Nanobody variants against bacterial ribosomal protein uL18

The starting design was a 120-residue nanobody (VHH) modelled against uL18, a protein of the bacterial large ribosomal subunit. All structures and outcomes here were predicted by computation, and none was measured.

Target sequence: MREKSRKLRVRAKLPGGRPRLSVFVSNRHILAQVIDDEKGKTLVAASDKEAGGGKTIAVAKKVGEILGKKAVAKKVVKVVFDRGGRSYHGRVKALAEGARAQGLEF

Starting nanobody: QVQLQESGGGLVQAGGSLRLSCAASGSTSNIYAMGWYRQAPGKEREFVAGIFDDGYTNYADSVKGRFTISRDNDTVYLQMNSLKPEDTAVYYCAAIAYVRGGPGELTTYWGQGTQVTVSS

This is the structural model for those sequences.
Amino acid sequence: MREKSRKLRVRAKLPGGRPRLSVFVSNRHILAQVIDDEKGKTLVAASDKEAGGGKTIAVAKKVGEILGKKAVAKKVVKVVFDRGGRSYHGRVKALAEGARAQGLEF
Amino acid sequence: QVQLQESGGGLVQAGGSLRLSCAASGSTSNIYAMGWYRQAPGKEREFVAGIFDDGYTNYADSVKGRFTISRDNDTVYLQMNSLKPEDTAVYYCAAIAYVRGGPGELTTYWGQGTQVTVSS
């Protein structure tokens, strides 16, 4: 009975494991990636240079929005958020909110 | 295209030090950042340290004060001091580069990894 659900292309929507949203933030730069640990490769990435440059909360939110849009376009919706040891506030929080606004779930 | 070659891994006792190297070759002028990730058996790949093309760095909290990333041209180094058994992992070099085709096209190149084993 349960084997019939495996015939549908719908199982392509069911994650076997979740990619990792990895955030790399310095005092001057913002970089985010969605990484597929099973394949050892990056699925999408976005940086402050794509968001018009700078280090503000507004730039961080835009980086998150760009990343989320790219991820959803590749049908990556559910991810694990990796703050890289940073606290969940400021630019890291803004990036996460931007990604969620575009449809990422974490 | 960017090719990455890691080296410097090995077996070391707790409290010891290792220095990892990652040499980038090929089309390296578009590299925006380089860094190190690590993956222990059965765990997800996690960020360790990164360095941007202008020299700014960032570290995971678990390695701050013990690890130092540096860059000399297209080679990135990770000096690992005060090693602990929980640092045992395969360490992967990553290079994040803009590819041609315009702004917003980022690609990450990954090395094959170098094993670091810290014995108690």

Residues were numbered sequentially along each chain, not by an antibody scheme. The nanobody lay across the target's strands, with its Ala33, Phe47, Phe52 and Asn58 around target Phe24, and its Phe52 and Ile96 against target Leu31. CDR2 followed the target loop from Ser26 to His29, while binder Tyr32 and Tyr98 met the stretch from Ser47 to Lys49. The framework also took part, with Tyr37 and Trp110 resting on target Ile35. This design was the first reference.

Trial 1 made the CDR2 change Phe52→Tyr, and the modelled interface deteriorated sharply. The phenylalanine had nestled among target Phe24, Ser26, His29 and Leu31, and the variant could not be placed reliably. The site may lack room or a hydrogen-bond partner for the added hydroxyl.

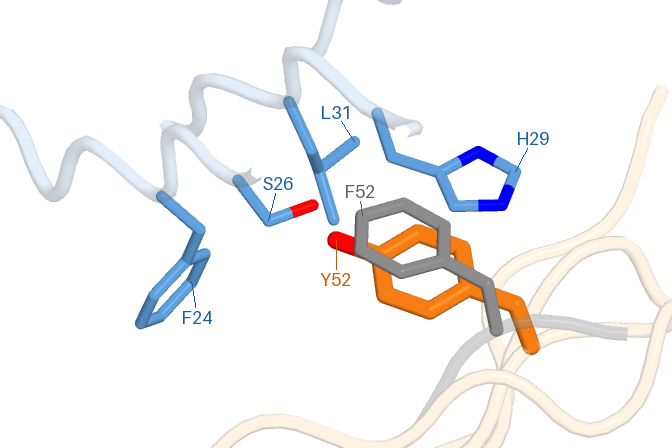
Phe52→Tyr, with the old side chain in gray, the new one in orange, and target Phe24, Ser26, His29 and Leu31 in blue. Throughout, dashed lines are the polar contacts of just the one model drawn; the text counts only contacts that most of the models share.

In trial 2, Gly50→Thr in CDR2 was predicted to be severely damaging. The glycine had only grazed target Phe24, yet no dependable binding mode emerged with threonine. A branched, polar side chain may fit poorly beside that ring.

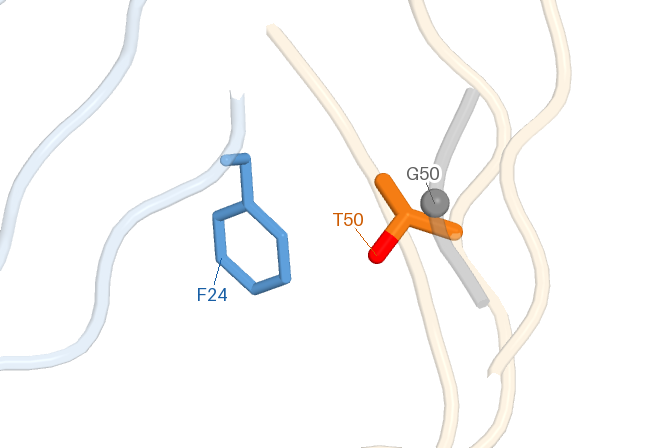
Gly50→Thr beside target Phe24.

Trial 3, Gly50→Pro, was predicted to be tolerated, with no net gain, and was not kept. Proline lay against target Phe24 and the nanobody shifted. Binder Tyr98 reached target Glu50, but binder Tyr37 lost target Ser22 and Ile35, and binder Phe52 lost target Ser26. A compact nonpolar residue could apparently fit here, at a cost elsewhere.

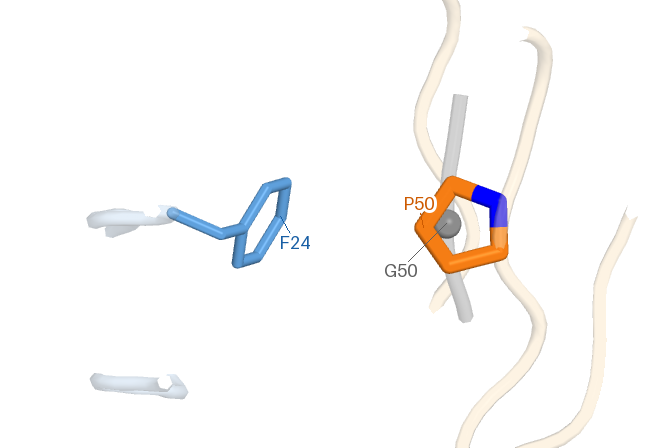
Gly50→Pro beside target Phe24.

With Leu106→Ile in CDR3, trial 4, the modelled interface deteriorated. Leucine had covered target Ala45 and Ala46, whereas the variant's placement was uncertain. Since the two side chains are equal in size and similarly hydrophobic, shape probably mattered against this strand.

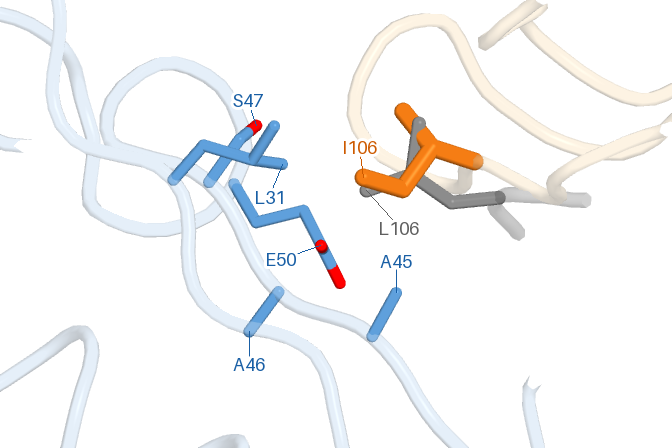
Leu106→Ile with target Leu31, Ala45, Ala46, Ser47 and Glu50.

Trial 5 tried Leu106→Asn, which was predicted to be severely damaging. Again no trustworthy complex formed. A shorter, polar amide would presumably be a poor substitute for leucine over the target's two alanines.

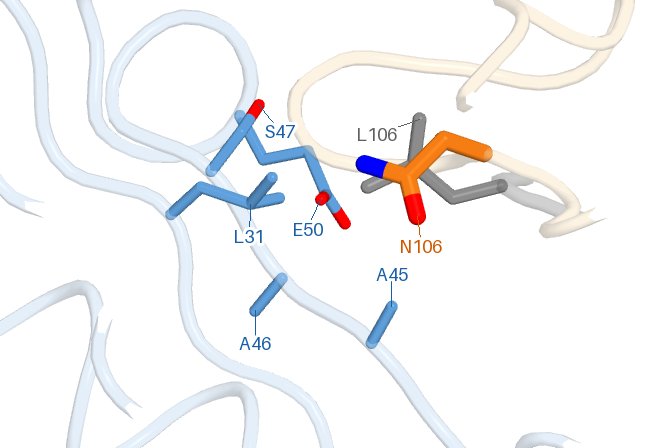
Leu106→Asn laid onto the reference pose, near target Leu31, Ala45, Ala46, Ser47 and Glu50.

Trial 6 introduced Tyr98→Glu in CDR3, and the modelled interface deteriorated greatly. Tyrosine had hydrogen-bonded to target Ser47 and lain along Lys49. Glutamate might in principle pair with that lysine, but the variant had no well-defined position, suggesting that charge could not replace the ring and its hydroxyl.

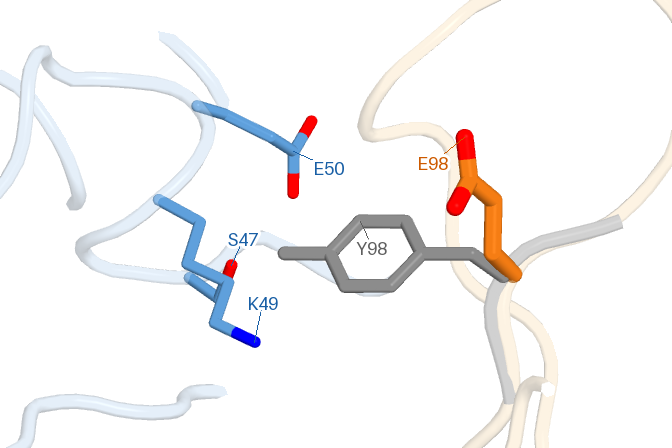
Tyr98→Glu laid onto the reference pose, near target Ser47, Lys49 and Glu50.

In trial 7, Ile96→Phe in CDR3 was predicted to be advantageous, and the variant became the reference. Isoleucine had reached only target Leu31, while phenylalanine also met Phe24 and Gln33, probably covering the strand surface more fully. Elsewhere, binder Tyr56 gained a hydrogen bond to target Arg28 but left Asn27, and binder Tyr98 gained one to target Glu50. Binder Tyr37 lost its contacts with target Ser22 and Ile35.

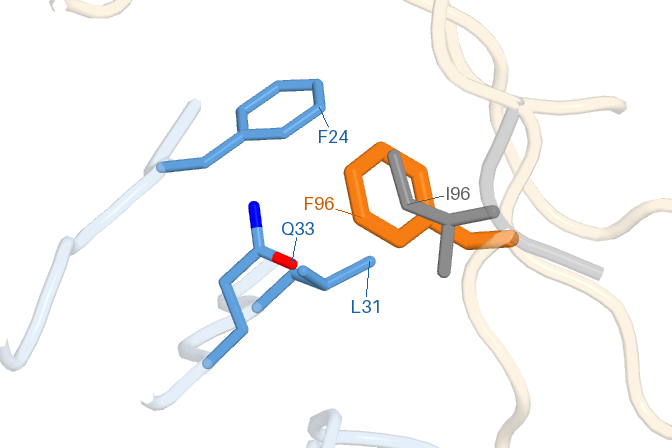
Ile96→Phe with target Phe24, Leu31 and Gln33.

Trial 8 combined Phe52→Ile/Tyr98→Val, and the modelled interface deteriorated sharply. Both aromatic rings were removed, one from around target Phe24 and Leu31 and the other from Lys49 and Glu50, and the nanobody could no longer be positioned with confidence. The smaller side chains may have left gaps, though neither change could be blamed separately.

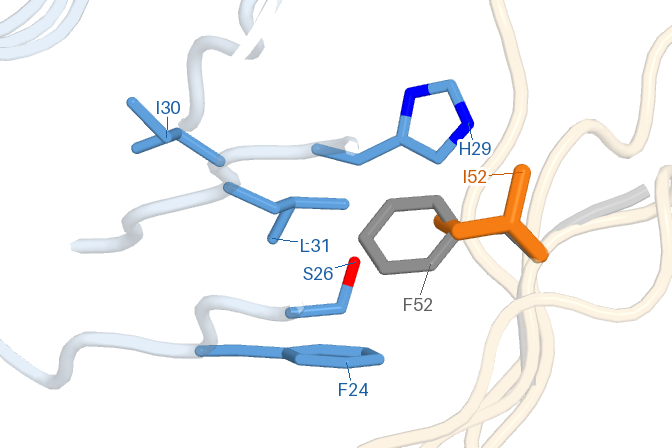
Phe52→Ile laid onto the reference pose, among target Phe24, Ser26, His29, Ile30 and Leu31.

Trial 9 made the CDR2 change Asn58→Asp, and the modelled interface improved greatly, giving a new reference. Aspartate retained the packing against target Phe24 and Val25 and the hydrogen bond to the Val25 backbone, though not the contact with Ser26. Where asparagine had hydrogen-bonded to target Arg86, it formed a salt bridge. The likely benefit was a complementary charge added with almost no change of shape.

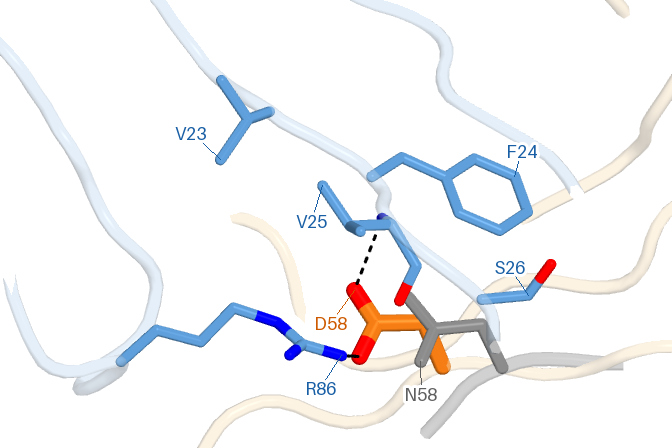
Asn58→Asp with target Val23, Phe24, Val25, Ser26 and Arg86.

Tyr56→Arg in CDR2, trial 10, left the modelled interface about level and was not carried forward. Tyrosine had rested along target Asn27, Arg28 and His29. Arginine hydrogen-bonded to Asn27 and still touched Arg28, where repulsion between the positive charges may have offset any benefit.

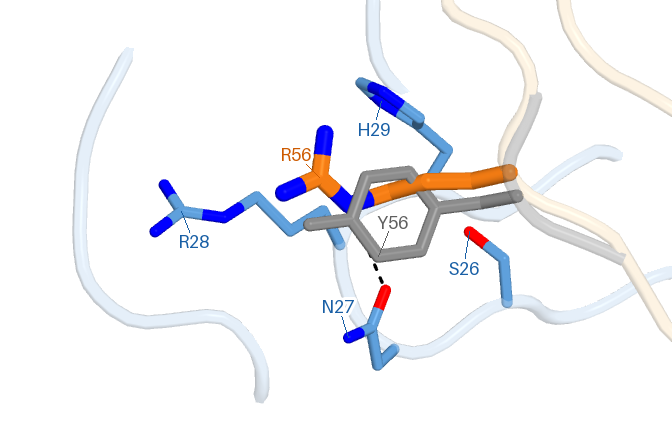
Tyr56→Arg beside target Ser26, Asn27, Arg28 and His29.

In trial 11, Tyr56→Ser/Thr57→Leu was predicted to be advantageous, and both changes entered the reference. Serine exchanged the tyrosine's packing along the loop for a hydrogen bond to target Ser26, while leucine, like threonine before it, only brushed the target. Nearby, binder Asp54 gained a salt bridge to target Arg28 and stopped packing against His29. Removing the ring may have allowed that pairing, but the two changes were not tested apart.

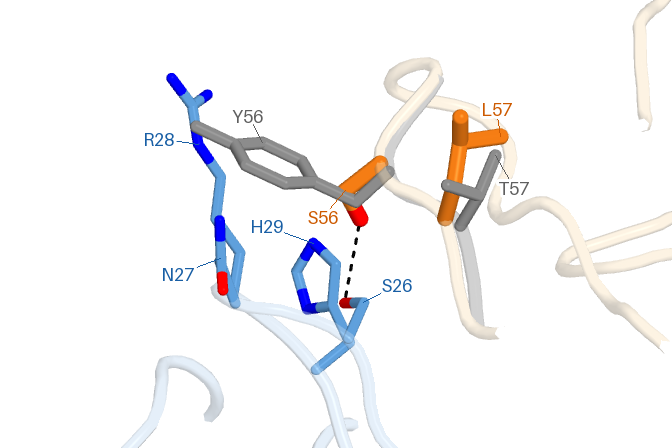
Tyr56→Ser/Thr57→Leu beside target Ser26, Asn27, Arg28 and His29.

Trial 12 paired Tyr98→Ser/Thr108→Tyr in CDR3 and was predicted to be severely damaging. Serine still touched target Lys49 but lost the hydrogen bonds to Ser47 and Glu50. The new tyrosine reached target Ala45 and the Leu43 backbone, giving up threonine's hydrogen bond to Gln33. Binder Phe96 also came away from target Phe24, and binder Trp110 from target Ile35. Either change, or both, could have loosened this central packing.

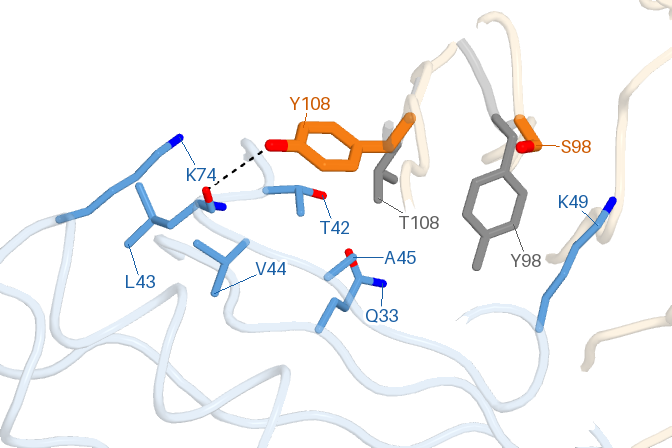
Tyr98→Ser/Thr108→Tyr with target residues including Gln33, Thr42, Leu43, Ala45 and Lys49.

With Gly50→Asp/Tyr59→Phe in trial 13, the modelled interface deteriorated greatly, and no reliable arrangement was found. Binder Tyr59 had made no lasting target contact, and Gly50 had lain at the edge of target Phe24. A charge beside that ring was a plausible cause, in line with the threonine result, although an effect of the second change could not be excluded.

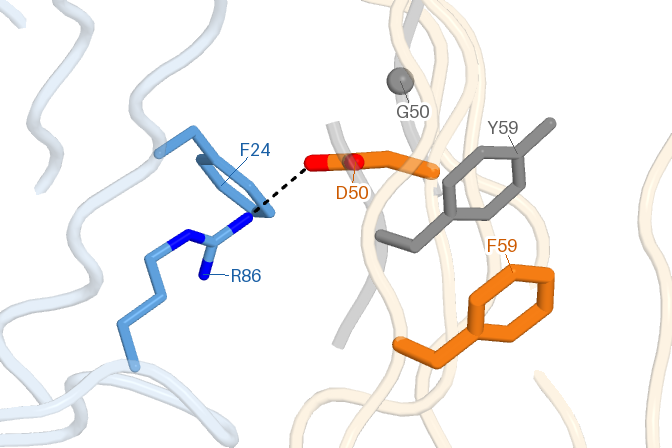
Gly50→Asp/Tyr59→Phe with target Phe24 and Arg86.

Trial 14, Leu57→Ile/Gly104→Ser, was predicted to be tolerated without gain, so the reference stood. Binder position 57 remained only lightly in touch with the target. In CDR3, the backbone hydrogen bond from Gly104 to target Lys70 disappeared, which suggested that it had contributed little.

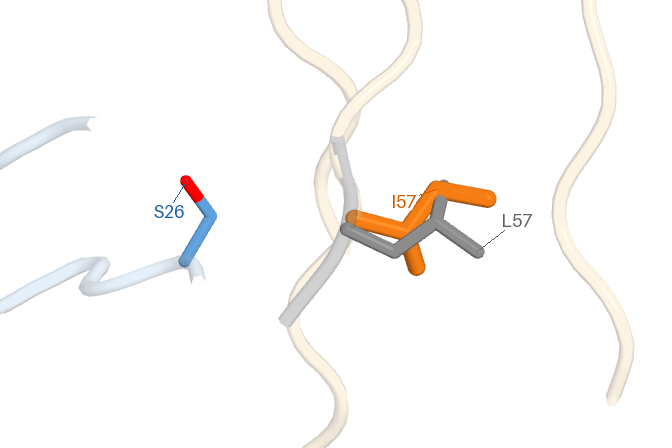
Leu57→Ile beside target Ser26.

Trial 15 tried Gly104→Leu, and the modelled interface was essentially no better or worse. Leucine leaned on target Glu50 in place of the backbone bond to Lys70. The position appeared permissive, and the change was not kept.

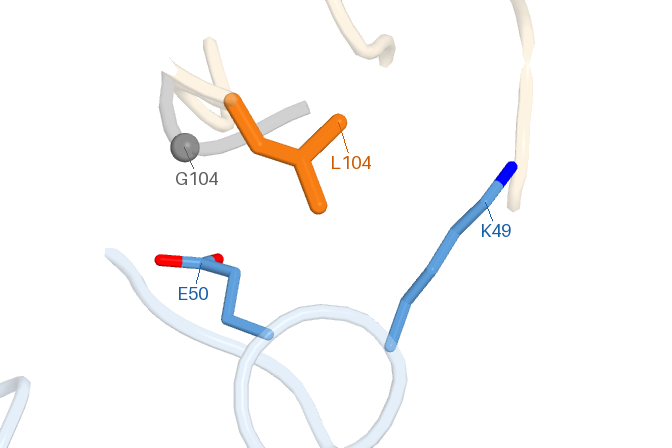
Gly104→Leu with target Lys49 and Glu50.

In trial 16, Gly50→Pro/Asp54→Arg was predicted to be severely damaging. Proline again met target Phe24, but arginine made no stable contact where aspartate had held a salt bridge to target Arg28 and a hydrogen bond to His29. Binder Ala33, Tyr37 and Phe52 also lost packing. Proline alone had been tolerated, so the charge reversal near Arg28 was the likelier cause, although that earlier trial used a different reference.

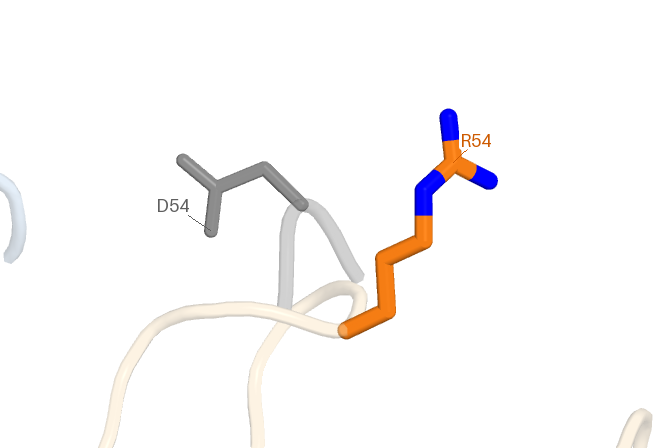
Asp54→Arg, with the old binder laid onto the new pose and no target residue near enough to draw.

The best design overall was that of trial 11, carrying Tyr56→Ser/Thr57→Leu/Asn58→Asp/Ile96→Phe. Its interface was confidently predicted and greatly improved over the start.

Final nanobody: QVQLQESGGGLVQAGGSLRLSCAASGSTSNIYAMGWYRQAPGKEREFVAGIFDDGSLDYADSVKGRFTISRDNDTVYLQMNSLKPEDTAVYYCAAFAYVRGGPGELTTYWGQGTQVTVSS

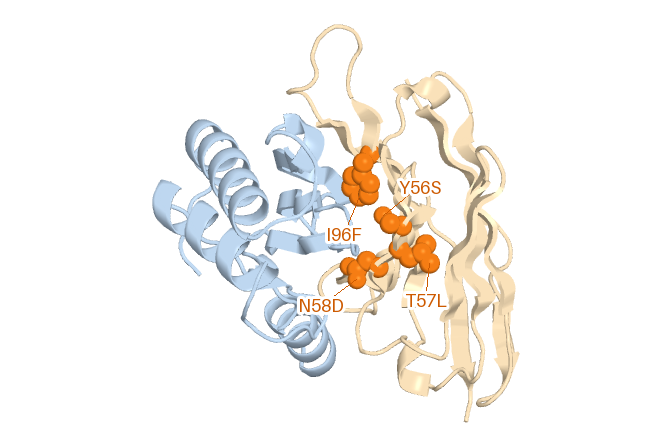
The final complex, with the target in pale blue, the binder in pale orange, and side chains that differ from the start as orange spheres.

Taken together, the predictions favored a binder that covers target Phe24 and Leu31 with phenylalanines at positions 52 and 96. Around this core they favored acidic residues facing the target's arginines, with Asp58 against Arg86 and, on less direct evidence, Asp54 against Arg28. They also favored keeping binder Tyr98 along target Ser47, Lys49 and Glu50, and binder Leu106 over target Ala45 and Ala46. Binder Ser56 and Leu57 helped as a pair, though positions 56, 57 and 104 all accepted some variation.

The predictions argued against a hydroxyl on the binder's ring at 52, polar side chains at 50, loss of the tyrosine at 98, isoleucine or asparagine at 106, and probably a positive charge at 54. At the closely packed positions 52 and 106, even chemically conservative changes were predicted to be damaging.